# Minibinder replacements against the ribosomal silencing factor RsfS

The target was the ribosomal silencing factor RsfS from Planctomycetota.

Target sequence: MIPEKEKKKAENFAVEMARLISDRHFSDVVVLDLCGQNPAVEYLVIATGTSDRQTRSVAEELVKEAKHTGFEAFGKAGCEQGRWILLDFVDVVVHLFESEFREYYDLELLWGDAKQIQWQEN

Starting binder sequence: RRYFRVPLGPKRRGEPEGEYIALRAEAYTPEQLAALAERAEARQRRLLASDPRFAGYDPVPPRIEEVQ

This is the structural model for those sequences.
Amino acid sequence: MIPEKEKKKAENFAVEMARLISDRHFSDVVVLDLCGQNPAVEYLVIATGTSDRQTRSVAEELVKEAKHTGFEAFGKAGCEQGRWILLDFVDVVVHLFESEFREYYDLELLWGDAKQIQWQEN
Amino acid sequence: RRYFRVPLGPKRRGEPEGEYIALRAEAYTPEQLAALAERAEARQRRLLASDPRFAGYDPVPPRIEEVQ
Repeated sequence: MIPEKEKKKAENFAVEMARLISDRHFSDVVVLDLCGQNPAVEYLVIATGTSDRQTRSVAEELVKEAKHTGFEAFGKAGCEQGRWILLDFVDVVVHLFESEFREYYDLELLWGDAKQIQWQEN
Repeated sequence: RRYFRVPLGPKRRGEPEGEYIALRAEAYTPEQLAALAERAEARQRRLLASDPRFAGYDPVPPRIEEVQ
């Protein structure tokens, strides 16, 4: 479990990523708090894109924006077709899916007990 | 550091390993990794059995990879 100040920074970052992803017209954007269920990751951000080109482009944008806020990507993985892209910022992991892949791999089910963080400004 | 490689589809015969997602294994329980492996393998079996675009392709098993 990481220090409370670092956990809050990770939460703010996850929320910022979710808002940027939503602004780029991704759907079903969720932020999951894995604290207490996962020793290695604090937050998971999951979203569905509309095309592989959009998904690849937004993934690159997220990495650049994250660097400006002090979160440098530890790992980056994904298919060249953009059907599933993973951005690993250590305490926050972002998954960008094409809809078929999201439904098929169903990561939310793996973390079904995780609390969802409200990321919308309303 | 241990990574769990989830192949995103079968690979063309004679070629190197295709696309995959590398998950940090420590971020998942063994049950979660087994579920992802089953899903990845089931998807590949379906594609190889029913989609002619994958003629001449072979399945790629998920695997743990250690990096020193």

All structures and binding effects reported here were computed, not measured.

## Step 1: Arg46Glu

I'd call Arg46Glu a predicted winner for binding the target. Arg46, in the binder's first helix, only grazed target Tyr104, and glutamate did the same. Elsewhere, binder Leu8 reached target Gln81, and binder Glu19 gained hydrogen bonds to the backbone of target Gly78 and Cys79. The charge reversal may have acted indirectly, since its own contacts did not explain the gain. This design became the running best.

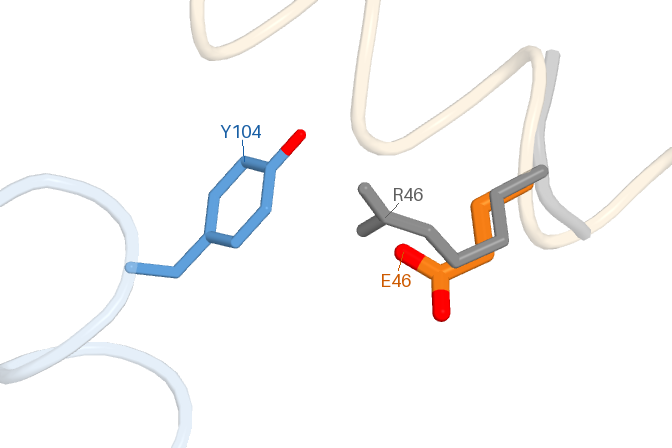
Arg46Glu beside target Tyr104, with the old side chain in gray, the new one in orange and target residues in blue. Each close-up shows one of several predicted models, with close polar atoms joined by dashes; some don't hold up in repeat predictions, and the text doesn't count them.

## Step 2: Glu19Pro + Ala27Leu + Gln32Thr

Glu19Pro + Ala27Leu + Gln32Thr vs. the running best: far weaker predicted binding. The variant could not be placed reliably on the target. Before the change, binder loop residue Glu19 had hydrogen-bonded to the target backbone from Gly78 to Gln81, and the backbone of Ala27, in another loop, had bonded to target Asn38. Helical Gln32 had rested against target Leu110 and Trp111. Any of these contacts could have been disrupted, so no single replacement took the blame.

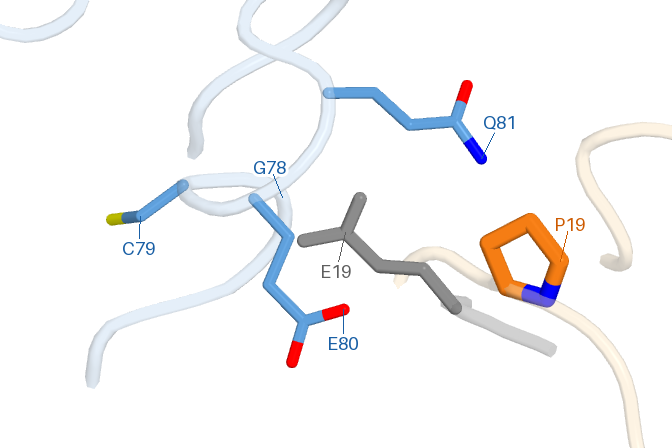
Glu19Pro near target Gly78, Cys79, Glu80 and Gln81, with the variant overlaid on the earlier design's pose.

## Step 3: Ile21Ala

Honestly, the Ile21Ala mutant looked like a step backward in predicted binding. Ile21, on the binder's second strand, had covered target Ala77, Trp84 and Leu86, whereas alanine reached only Trp84. Binder Tyr3 picked up a hydrogen bond to target Asp88, but Glu19 lost its hold on target Gly78. In this background, the methyl group probably left too much of the hydrophobic patch uncovered, and I kept isoleucine.

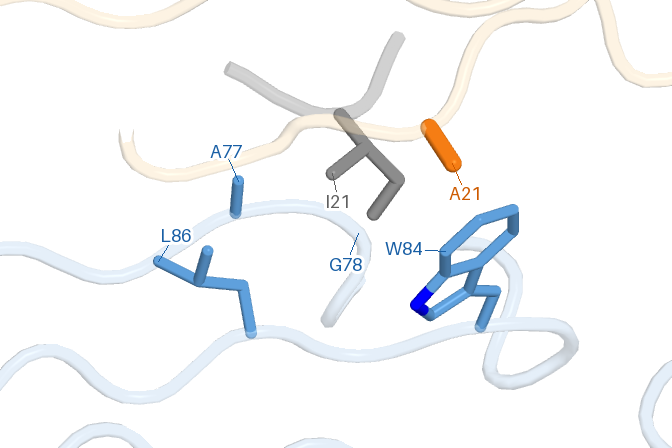
Ile21Ala with target Ala77, Gly78, Trp84 and Leu86.

## Step 4: Glu19Leu + Glu26Pro + Arg43Lys

I'd call Glu19Leu + Glu26Pro + Arg43Lys a heavy loser for predicted binding. Leu19 touched only target Gln81, without glutamate's hydrogen bonds. Pro26, in a binder loop, skimmed target Asn38 and Ala40, where glutamate had sat against Ala40. Helical Lys43 kept the salt bridge to target Glu100 but lost the backbone hydrogen bond to target Tyr104. The missing polar network at position 19 was a plausible cause, though the step did not isolate it.

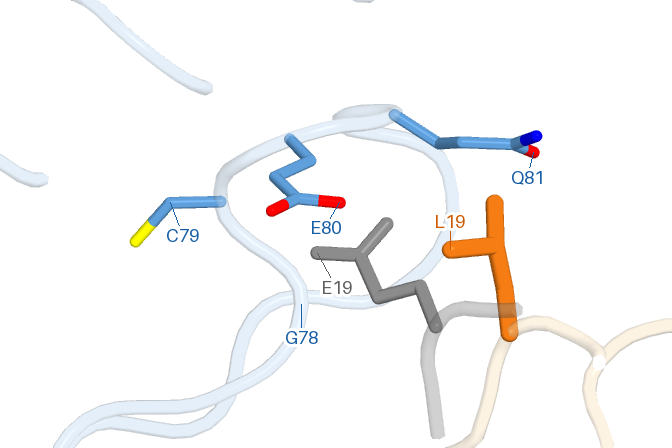
Glu19Leu beside target Gly78, Cys79, Glu80 and Gln81.

## Step 5: Glu26Asp

Glu26Asp vs. the running best: weaker in the prediction. Aspartate kept the charge but, being a methylene shorter, hardly reached target Ala40. Binder Leu8 also lost contact with target Gln81. Reduced reach may have mattered in this background, and I set the variant aside.

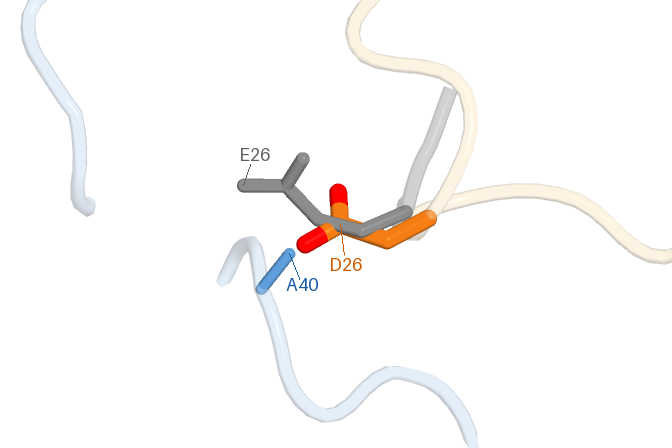
Glu26Asp next to target Ala40.

## Step 6: Tyr20Phe + Ile21Ala + Glu26Asp

Honestly, the Tyr20Phe + Ile21Ala + Glu26Asp mutant looked like an improvement in predicted binding. Binder loop residue 20 stayed marginal, with phenylalanine just brushing target Gly78. Ala21 again touched only target Trp84, and Asp26 lay at the fringe of target Asn38 and Ala40. Binder Tyr3 gained contact with target Leu86 and a hydrogen bond to target Asp88, while binder Arg1 reached target Val90.

Ile21Ala and Glu26Asp had each been unfavorable alone, so their effects depended on context. Tyr3 may have compensated by covering Leu86, which Ile21 had vacated. Tyr20Phe was not isolated and could not take sole credit. I carried all three into the running best.

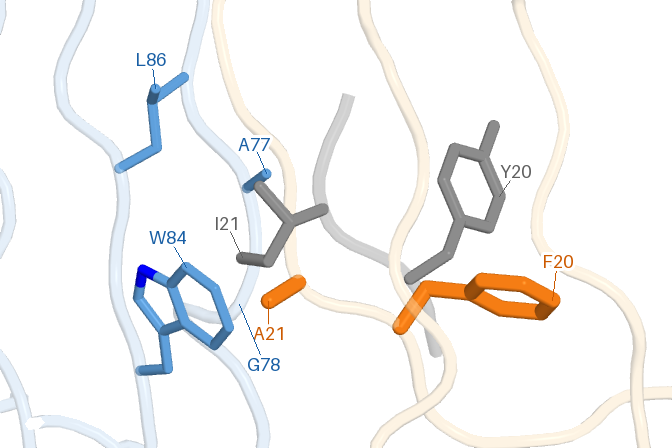
Ile21Ala and Tyr20Phe with target Ala77, Gly78, Trp84 and Leu86.

## Step 7: Leu8Tyr

I'd call Leu8Tyr neutral for predicted binding. In its binder loop, Leu8 had leaned against target Trp84 and Phe101. Tyrosine kept Phe101, added target Gln81 and exchanged the Trp84 packing for a hydrogen bond to that residue's backbone. Gains and losses seemed to cancel, and leucine stayed.

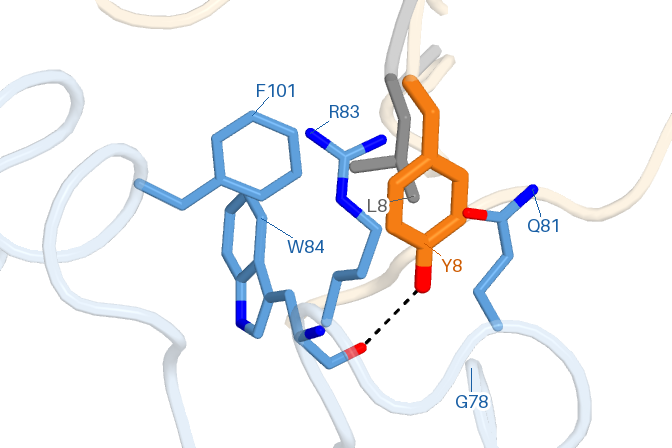
Leu8Tyr among target Gly78, Gln81, Arg83, Trp84 and Phe101.

## Step 8: Leu23Glu

Leu23Glu vs. the running best: much weaker computed binding. Leu23, on the binder's second strand, had nestled against target Trp84, His95 and Leu107. Glutamate kept Trp84 and hydrogen-bonded to His95 but lost Leu107, and binder Tyr3 came away from target Leu86. The new bond probably could not repay the cost of stripping water from a carboxylate in such nonpolar surroundings.

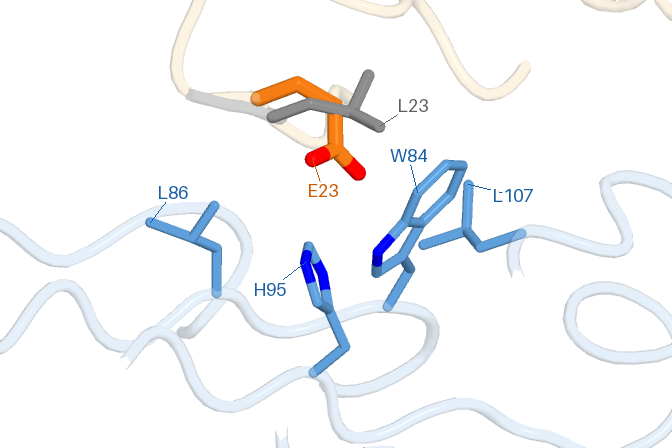
Leu23Glu with target Trp84, Leu86, His95 and Leu107.

## Step 9: Pro7Asn + Ala21Lys + Arg39Lys

Honestly, the Pro7Asn + Ala21Lys + Arg39Lys mutant looked like a long step backward in the prediction. No trustworthy bound arrangement emerged. Binder loop residue Pro7 had been only lightly in touch with target Tyr105, and Ala21 had faced target Trp84. Helical Arg39 had lain against target Tyr104 and Tyr105, hydrogen-bonding with Tyr104. A looser loop, a charge beside Trp84 or the missing guanidinium group could each have contributed.

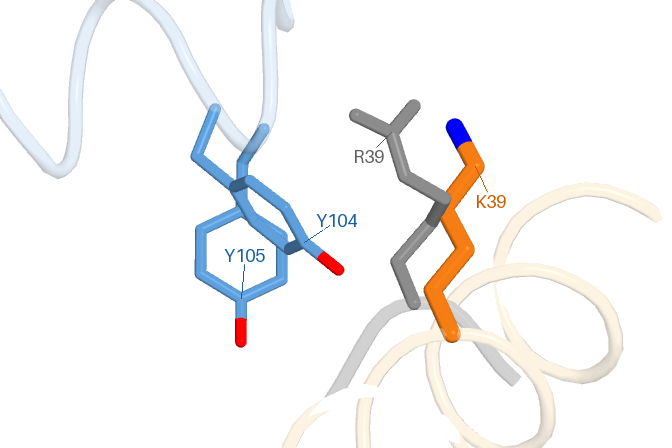
Arg39Lys near target Tyr104 and Tyr105, with the variant superimposed on the earlier design's pose.

## Step 10: Val6Phe + Leu36Ile + Arg43Met

I'd call Val6Phe + Leu36Ile + Arg43Met a loser for predicted binding, by a wide margin. Phe6, on the binder's first strand, kept valine's partners, target Trp84 and Tyr105. In the helix, Ile36 retained target Leu110, Met43 lost the salt bridge to target Glu100, and both now touched Tyr105. Meanwhile binder Leu23 lost target Trp84 and His95. Crowding around Tyr105 may have displaced the second strand, but the individual effects remained unresolved.

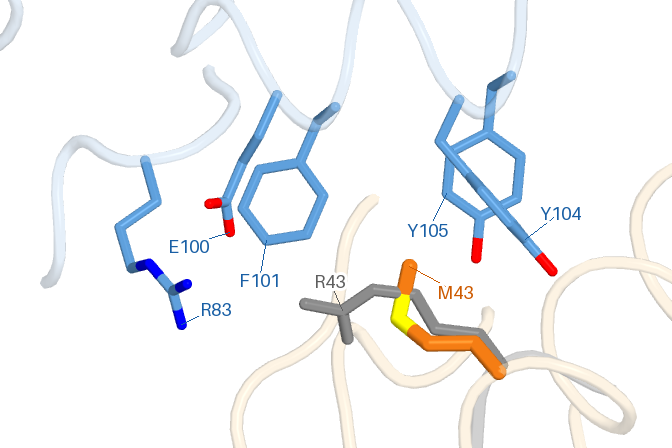
Arg43Met with target Arg83, Glu100, Phe101, Tyr104 and Tyr105.

## Step 11: Arg43Glu

Arg43Glu vs. the running best: equivalent, as modelled. Glutamate gave up the salt bridge to target Glu100 and the contact with target Phe101, but removed a like-charge pairing with target Arg83. Its packing and backbone hydrogen bond with target Tyr104 survived. With opposite target charges nearby, the position apparently had little net charge preference. Arginine stayed.

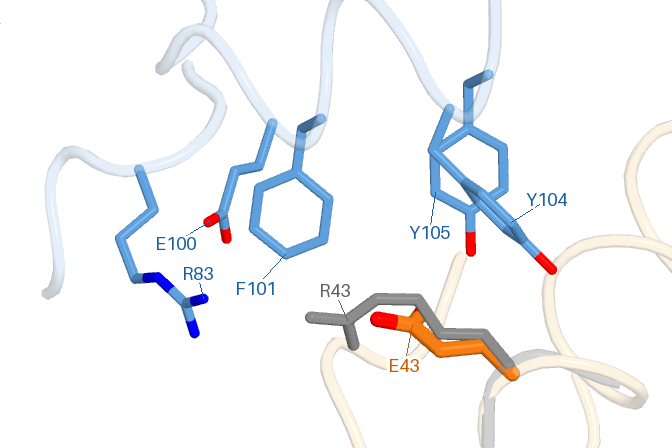
Arg43Glu with target Arg83, Glu100, Phe101, Tyr104 and Tyr105.

## Step 12: Tyr3His

Honestly, the Tyr3His mutant looked like a major setback for predicted binding. On the binder's first strand, histidine preserved the hydrogen bond to target Asp88 but lost tyrosine's packing against target Leu86 and Asp88. Binder Arg24 and Ala27 also parted from target Val41. The hydrogen bond alone seemed insufficient without the larger, less polar ring.

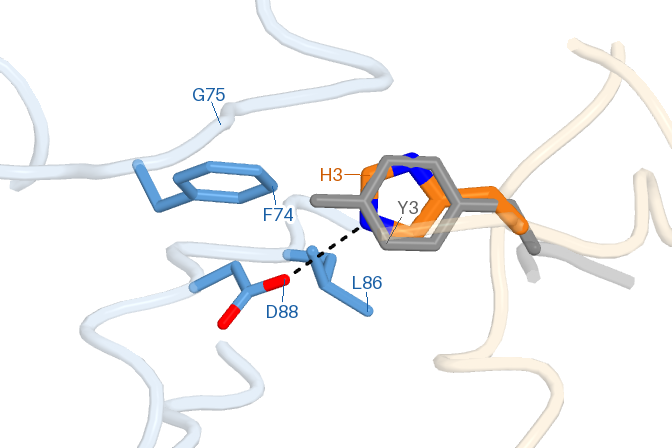
Tyr3His beside target Phe74, Gly75, Leu86 and Asp88.

## Step 13: Asp26Ser

I'd call Asp26Ser a severe loser for predicted binding. Asp26 had made only glancing contact with target Asn38 and Ala40, and Ser26 formed a backbone hydrogen bond to Asn38. Farther away, binder Arg1 lost target Val90 and binder Val67 lost target Phe74. The local contacts did not account for so large a drop, though the acidic side chain may have helped shape the loop.

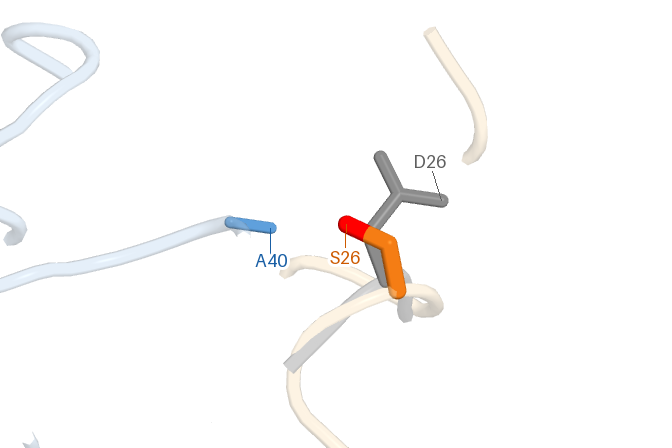
Asp26Ser next to target Ala40.

## Step 14: Arg1Thr

Arg1Thr vs. the running best: stronger predicted binding. At the start of the binder's first strand, threonine kept contact with target Phe74 and let go of target Val90. Binder Glu19 traded a salt bridge with target Arg83 for hydrogen bonds to the backbone of target Gly78 and Cys79. That trade had also appeared in neutral steps 7 and 11, so it was not a sufficient explanation. Threonine's preference for strands may have helped. This design became the running best.

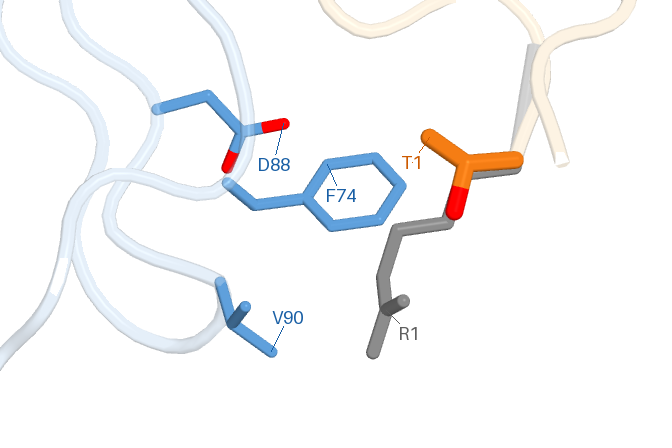
Arg1Thr with target Phe74, Asp88 and Val90.

## Step 15: Tyr28Leu

Honestly, the Tyr28Leu mutant looked like a wash in the prediction. Binder loop residue Tyr28 had spanned target Leu110 and Trp111. Leucine held only Trp111, while the backbone of binder Ala27 gained a hydrogen bond to it. A hydrophobic side chain seemed adequate without being aromatic, and I retained tyrosine.

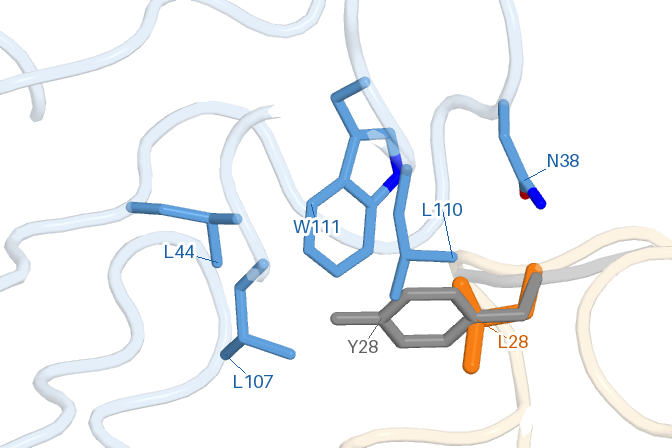
Tyr28Leu among target Asn38, Leu44, Leu107, Leu110 and Trp111.

## Step 16: Glu19Pro

I'd call Glu19Pro a big loser for predicted binding. Glutamate had hydrogen-bonded to the backbone of target Gly78, Cys79, Glu80 and Gln81, despite the like charge on Glu80. Proline merely rested against Gln81. It has neither a polar side chain nor a backbone NH, and losing the network probably drove the decline, consistent with the Leu19 variant in step 4.

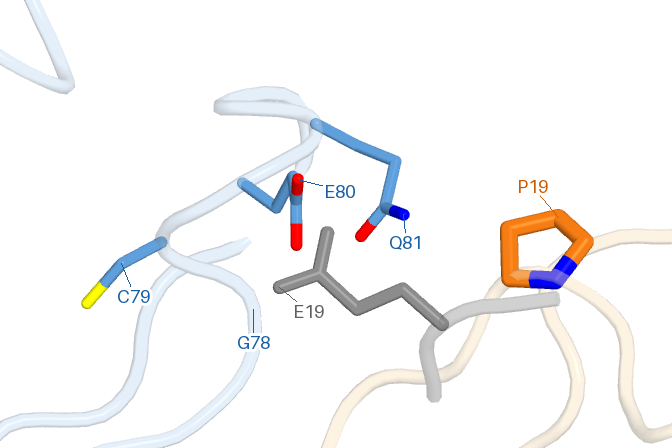
Glu19Pro beside target Gly78, Cys79, Glu80 and Gln81.

## The overall best design

The best design came from step 14 and carried Arg1Thr + Tyr20Phe + Ile21Ala + Glu26Asp + Arg46Glu. Its predicted binding was far better than the starting binder's, and its interface was modelled with confidence.

Final binder sequence: TRYFRVPLGPKRRGEPEGEFAALRADAYTPEQLAALAERAEARQRELLASDPRFAGYDPVPPRIEEVQ

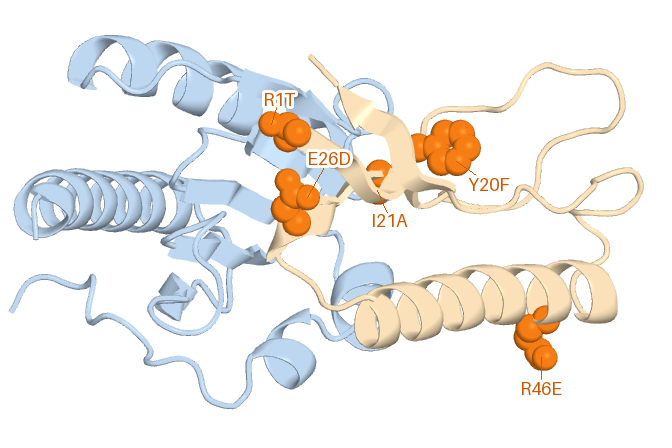
The whole final complex, with the target in pale blue, the binder in pale orange and side chains that differ from the start as orange spheres.

## What this target wants from a binder

The predictions favored nonpolar cover for the target's strand face, with leucine at binder position 23 against target Trp84 and Leu107, and tyrosine at position 3 against target Phe74, Leu86 and Asp88. They also favored glutamate at binder position 19, bonding to the target backbone from Gly78 to Gln81.

Binder Val6, Leu36 and Arg39 lay against the target's helical patch of Tyr104, Tyr105 and Leu110, and binder Arg24 formed a salt bridge with target Asp88, though none was tested alone. Binder positions 8 and 28 accepted leucine or tyrosine, and position 43 accepted arginine or glutamate. Threonine at 1 and glutamate at 46 were preferred to arginine, while Ala21 and Asp26 were favored only in combination with each other and Phe20.

The changes the predictions argued against most clearly were a carboxylate at binder position 23, histidine at 3, proline at 19 and serine at 26. At positions 23 and 3, a hydrogen bond did not appear to make up for lost hydrophobic packing.